Sequence changes in a nanobody against an AcrR family regulator

The target was an AcrR family transcriptional regulator from Pseudomonadota: MTTSTLKKPRAAKARPVEVRAGRPPKELAGEVDARILEAARKLFLQRGFEGASIDEIAEVARSGKRTIYARFRDKRALFTEVVTRDILSRIAEFKADPPVGATIEERLTSVASTLLHWGFDADRIGLMRLAIAEAHRFPDLAANVNRRARALSTELGIHLLRELTQSDELGKLPAFAPEQLPTTARMFLDVIAVPMLLRALFEVDLKALDPEIDAHVARGVAFFVAACRTGWVENPKP

The starting binder was a nanobody of 113 residues: QVQLQESGGGLVQPGGSLRLSCAASGTPLSRDNTGWYRQAPGKERELVASIITSTIIFYAESVEGRFTISRDNVKNTLYLQMNSLKPEDTAMYYCRDRIQKSWGQGTQVTVSS

The site comprised the target's helical residues Glu93, Glu106, Thr109, Ser110, Ser113, Thr114, His117, Trp118 and Asp214, and its loop residues Asp97, Pro98, Val100, Gly101 and Ala102. All three of the binder's CDR loops reached it, as did framework Leu47. Numbering runs sequentially along each chain, without an antibody scheme. Every structure and binding outcome here was computed, and none was measured. Each trial changed the parent sequence, meaning the best design up to that point.

The first trial made Ile52→Lys + Ile56→Leu in CDR2, and the prediction was far worse than for the parent sequence. Ile52 had rested against the target's Val100 and Ser110, and Ile56 against its Glu106 and Thr109. The variant could not be placed reliably. A charge beside nonpolar Val100 may have been costly, but the changes were not tested separately.

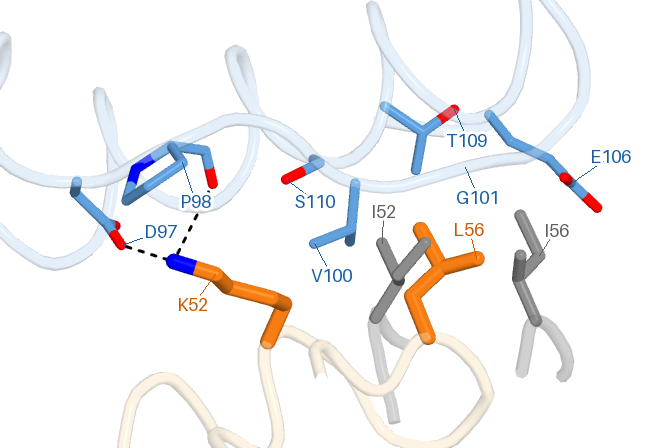
Ile52→Lys + Ile56→Leu near the target's Val100, Glu106, Thr109 and Ser110, with old side chains gray, new ones orange and target residues blue. In every panel, a dashed line is a polar contact in that particular model; the text goes by what most predictions agree on, which may be fewer bonds.

The Ser50→Ala + Ile99→Leu variant seemed, by prediction, to bind less strongly than the parent sequence. Ser50 in CDR2 had only grazed the target's Val100, while Ile99 in CDR3 had lain against its Thr114 and His117, with a backbone hydrogen bond to Trp118. No dependable binding geometry emerged. Leucine branches farther from the backbone than isoleucine and may have fitted less well.

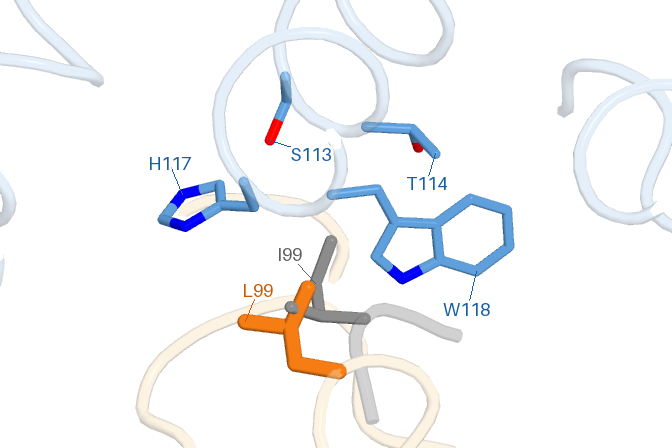
Ile99→Leu with the target's Ser113, Thr114, His117 and Trp118.

With Asn33→Asp + Ser54→Pro, the binder was predicted to rank far below the parent sequence. Asn33 in CDR1 had hydrogen-bonded to the target's Ser110 and Ser113, and Ser54 in CDR2 to its Asp214. The variant's position was uncertain. One possible cause was the added negative charge facing an already acidic site.

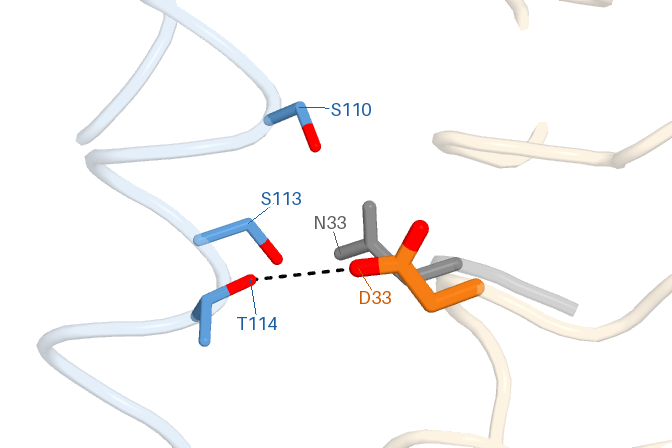
Asn33→Asp with the target's Ser110, Ser113 and Thr114.

The computed outcome of Arg96→Ser + Arg98→Phe was a large loss. Both CDR3 arginines had formed salt bridges with the target's Asp97, and Arg98 had also hydrogen-bonded to the backbone of Asp97 and Pro98. No convincing complex was found, plausibly because neither replacement could balance the aspartate's charge.

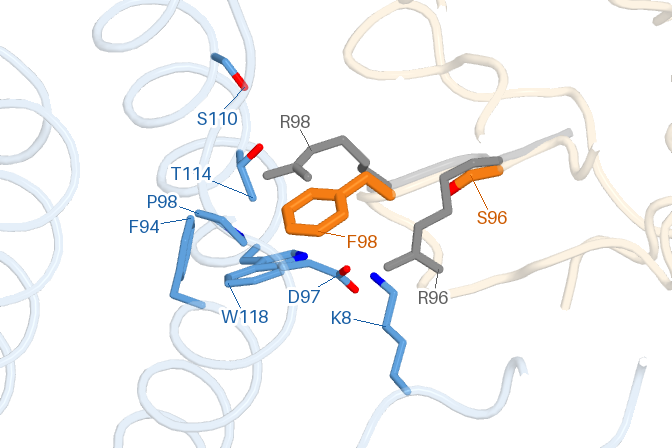
Arg96→Ser + Arg98→Phe with target residues including Phe94, Asp97, Pro98 and Trp118.

Given Arg31→Tyr + Ser54→Tyr, predicted binding dropped sharply. Arg31 in CDR1 had made a salt bridge with the target's Asp214 and a hydrogen bond to its Asp210 backbone, while Ser54 had also bonded to Asp214. The variant found no settled position. Bulky, neutral rings may have suited this acidic edge poorly.

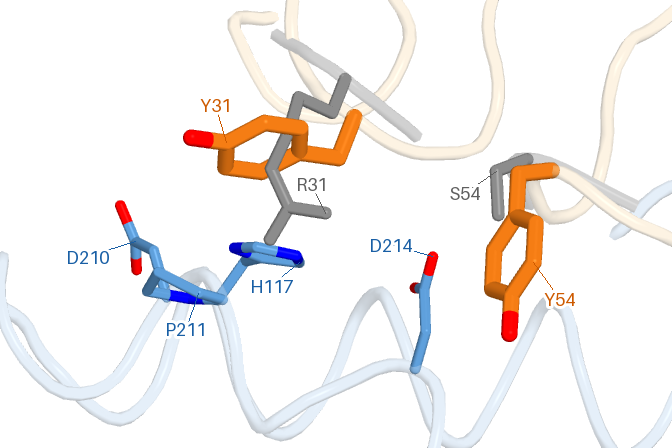
Arg31→Tyr + Ser54→Tyr with the target's His117, Asp210, Pro211 and Asp214.

Asp32→Ser + Ile52→Lys came out far worse than the parent sequence in the modelling. Asp32 in CDR1 had hydrogen-bonded to the target's Ser113 and His117, despite lying near the like charge of Asp214. The binder again could not be placed with confidence. Lys52 had now appeared in two large losses, which cast suspicion on it without isolating it.

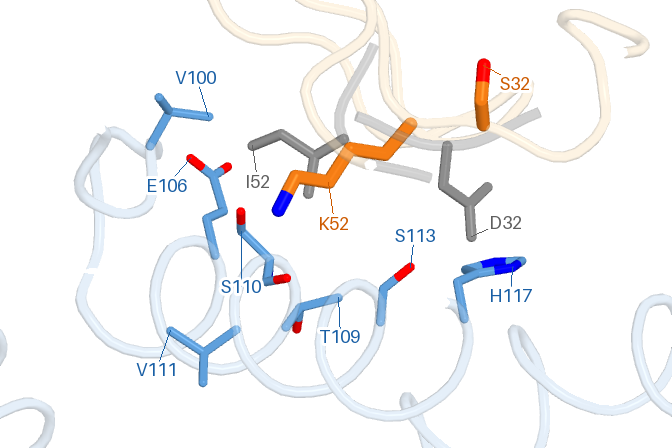
Asp32→Ser + Ile52→Lys, laid onto the earlier design's pose, with target residues including Val100, Ser110, Ser113 and His117.

The Ile56→Ala + Phe58→Tyr variant appeared in the prediction to bind more strongly than the parent sequence. In CDR2, Ala56 gave up isoleucine's contact with the target's Glu106 and only brushed Thr109, while Tyr58 covered its Gly101 and Ala102 as phenylalanine had. The binder's Asp32 and Ile99 gained contact with the target's His117 and Trp118, respectively, though Arg31 lost its bond to Asp210. The binder may have settled slightly differently. Both changes were carried into the new parent sequence.

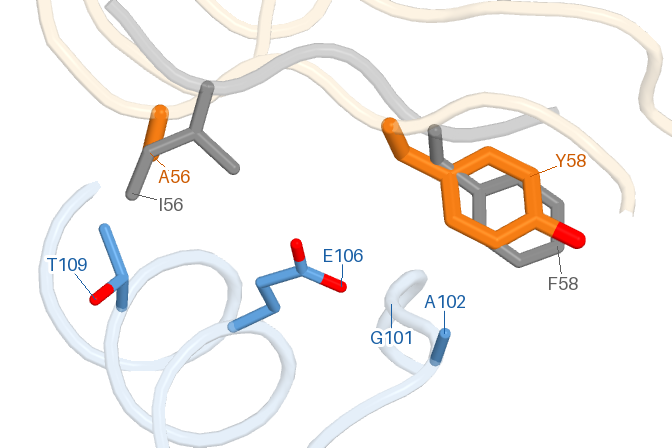
Ile56→Ala + Phe58→Tyr with the target's Gly101, Ala102, Glu106 and Thr109.

With Asp32→Asn + Thr55→Ser, the binder's predicted rank fell below that of the parent sequence. Asn32 replaced the charge repulsion at the target's Asp214 with a hydrogen bond and still bonded to His117, but lost Ser113 and the close fit against His117. In CDR2, Ser55 lacked threonine's faint contact with the target's Ala218, and the binder's Ile99 no longer leaned on Trp118. These losses may have outweighed the relieved repulsion.

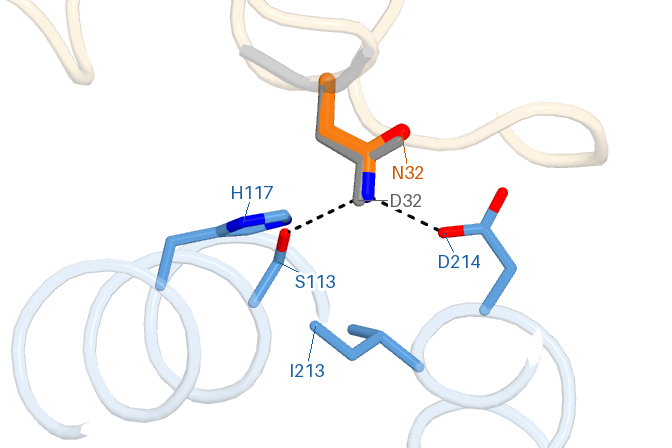
Asp32→Asn with the target's Ser113, His117, Ile213 and Asp214.

For Leu29→Phe + Asp32→Asn + Thr55→Ser, the modelled result was a large loss. Neither Phe29 in CDR1 nor Ser55 held a steady target contact, while Asn32 bonded to the target's Ser113, His117 and Asp214. The binder's Arg31 gained a salt bridge to Asp214, but Ser54 lost its backbone bond there and Lys101 lost contact with the target's Glu93. Only Phe29 distinguished this from the preceding variant, so it may have hurt indirectly in this combination.

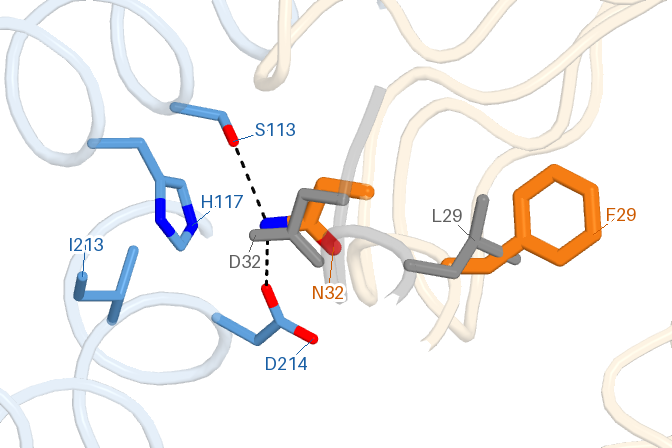
Leu29→Phe + Asp32→Asn with the target's Ser113, His117, Ile213 and Asp214.

Expected binding, given Asp32→Asn + Ser54→Pro, fell steeply. Ser54 had bonded to the target's Asp214 through both side chain and backbone, and proline can donate neither bond. With no trustworthy complex, the cause stayed unclear, although every variant carrying Asn32 had ranked lower.

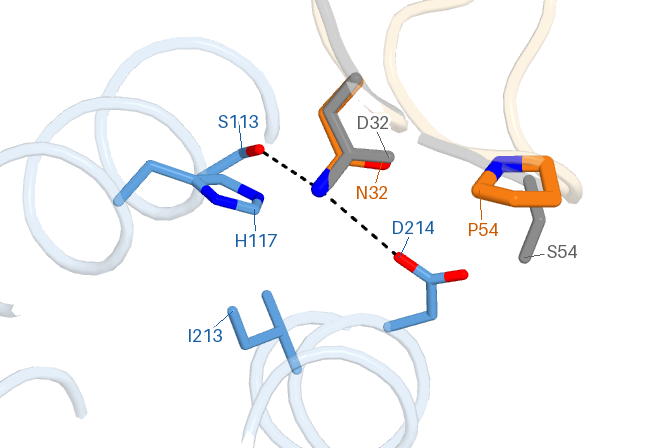
Asp32→Asn + Ser54→Pro with the target's Ser113, His117, Ile213 and Asp214.

Ser50→Phe + Thr55→Ile + Arg98→Tyr was computed to be roughly equivalent to the parent sequence. Phe50 pressed against the target's Val100 and Ile55 against its Asp214. Tyr98 gave up the salt bridge to the target's Asp97 but kept a hydrogen bond to its backbone, spreading across Phe94, Asp97, Pro98, Pro99 and Thr114. Other contacts shifted both ways. Broader nonpolar contact perhaps offset the missing charge, and the parent sequence was retained.

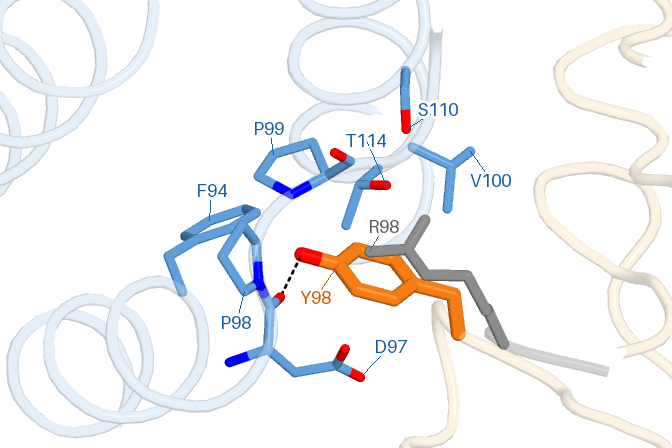
Arg98→Tyr with target residues including Phe94, Asp97, Pro98, Pro99 and Thr114.

The Leu29→Phe + Asn33→Leu + Ser54→Pro variant was predicted to bind far more strongly than the parent sequence. Leu33 exchanged a hydrogen bond to the target's Ser113 for close contact with Ser110, while Phe29 and Pro54 made no lasting target contact. The binder's Ile52, Tyr58 and Arg98 gained contact with the target's Glu106, Val100 and Thr114, respectively, and Asp32 released Ser113 and His117.

A snugger fit apparently outweighed the lost hydrogen bonds. Leu33 was a plausible contributor, since Phe29 and Pro54 had each appeared in losing variants, but it was never tested alone. All three changes entered the parent sequence.

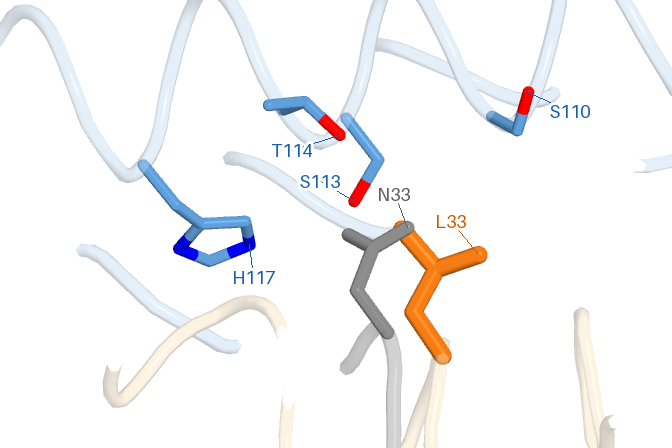
Asn33→Leu with the target's Ser110, Ser113, Thr114 and His117.

With Arg31→Asn + Arg96→Lys, the binder was expected to rank far below the parent sequence. Asn31 only skimmed the target's Asp214, where arginine had rested, and Lys96 kept the salt bridge to its Asp97. The binder's Arg98 lost its close fit against Thr114. These modest shifts did not fully explain so large a drop.

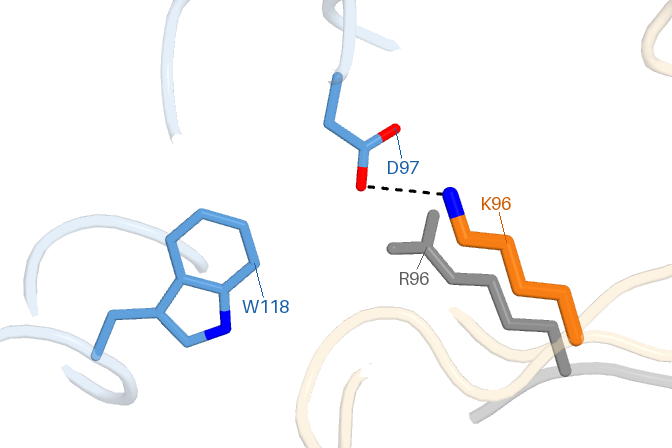
Arg96→Lys with the target's Asp97 and Trp118.

The predicted effect of Tyr58→Leu + Arg96→Gln was a heavy loss. Tyr58 had covered the target's Val100, Gly101 and Ala102, and Arg96 had paired with its Asp97. No reliable arrangement was obtained. Losing either the flat ring or the positive charge could have been responsible.

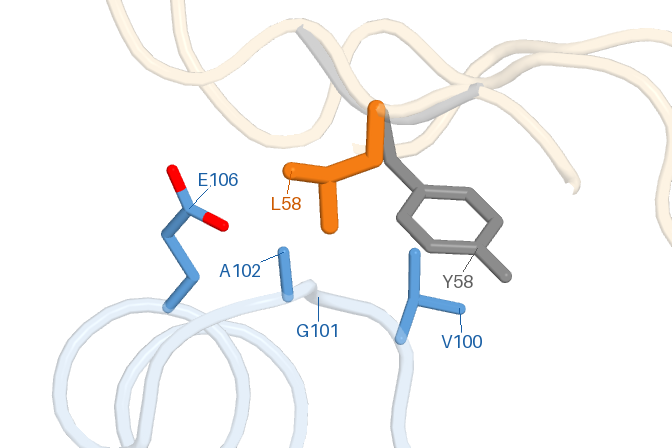
Tyr58→Leu, laid onto the earlier design's pose, with the target's Val100, Gly101, Ala102 and Glu106.

Given Leu33→Ser + Thr53→Leu + Ile99→Asn, modelled binding dropped a long way. Leu33 had met the target's Ser110, Thr53 in CDR2 had lightly touched its Thr109, and Ile99 had lain against His117. The complex was left unresolved. The polar replacements probably removed useful nonpolar contact, though Leu53 may also have crowded the site.

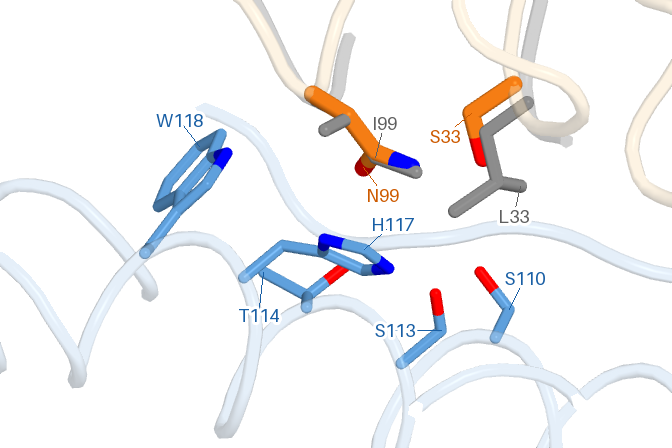
Leu33→Ser + Ile99→Asn with the target's Ser110, Ser113, Thr114, His117 and Trp118.

Arg31→Lys + Lys101→His was far worse than the parent sequence by prediction. Lys31 scarcely reached the target's Asp214. In CDR3, His101 touched and hydrogen-bonded to the target's Trp118 but lost lysine's salt bridge to Glu93, and the binder's Arg98 let go of Thr114. Histidine, shorter and mostly neutral, was probably a poor partner for the glutamate, and small gains at the binder's Asp32 and Ile52 did not compensate.

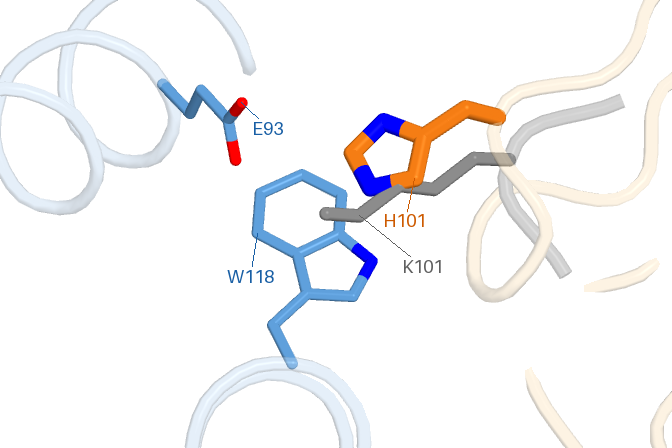
Lys101→His with the target's Glu93 and Trp118.

The Ala56→Lys + Tyr58→Phe variant seemed, as modelled, to bind about as strongly as the parent sequence. Lys56 lay against the target's Glu106 as alanine had, without forming a salt bridge, and Phe58 kept the contacts with its Val100, Gly101 and Ala102. This suggested that the ring mattered more than its hydroxyl. Neither change was kept.

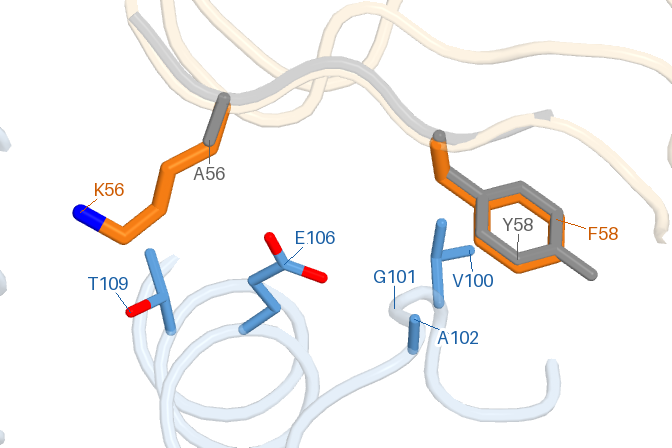
Ala56→Lys + Tyr58→Phe with the target's Val100, Gly101, Ala102, Glu106 and Thr109.

The best design overall carried Leu29→Phe + Asn33→Leu + Ser54→Pro + Ile56→Ala + Phe58→Tyr. It had a confidently modelled interface and was predicted to bind far better than the starting nanobody.

Its sequence was: QVQLQESGGGLVQPGGSLRLSCAASGTPFSRDLTGWYRQAPGKERELVASIITPTAIYYAESVEGRFTISRDNVKNTLYLQMNSLKPEDTAMYYCRDRIQKSWGQGTQVTVSS

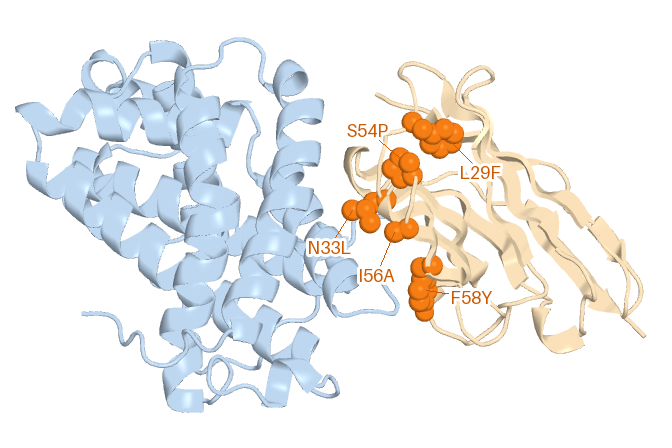
The whole final complex, with the target pale blue, the binder pale orange and side chains that differ from the start as orange spheres.

Because the changes came in groups, the preferences at single positions remain inferences. The predictions favored positive side chains facing the target's acidic residues: the binder's Arg96 at Asp97, Lys101 at Glu93 and Arg31 near Asp214. Variants with lysine in place of either arginine fared poorly. Binder position 98 accepted arginine or, alongside other changes, tyrosine.

They also favored close nonpolar contact from the binder's Leu33 at the target's Ser110, Leu47 and Ile52 at Val100, and Ile99 at His117, with an aromatic ring at position 58 over the target's Val100 to Ala102 loop. Position 56 tolerated alanine or lysine, and the hydrogen bonds from position 54 were dispensable in the best design. The predictions argued against lysine at 52, aspartate or serine at 33, and replacing Ile99 or Asp32, even though that aspartate sat near a like charge.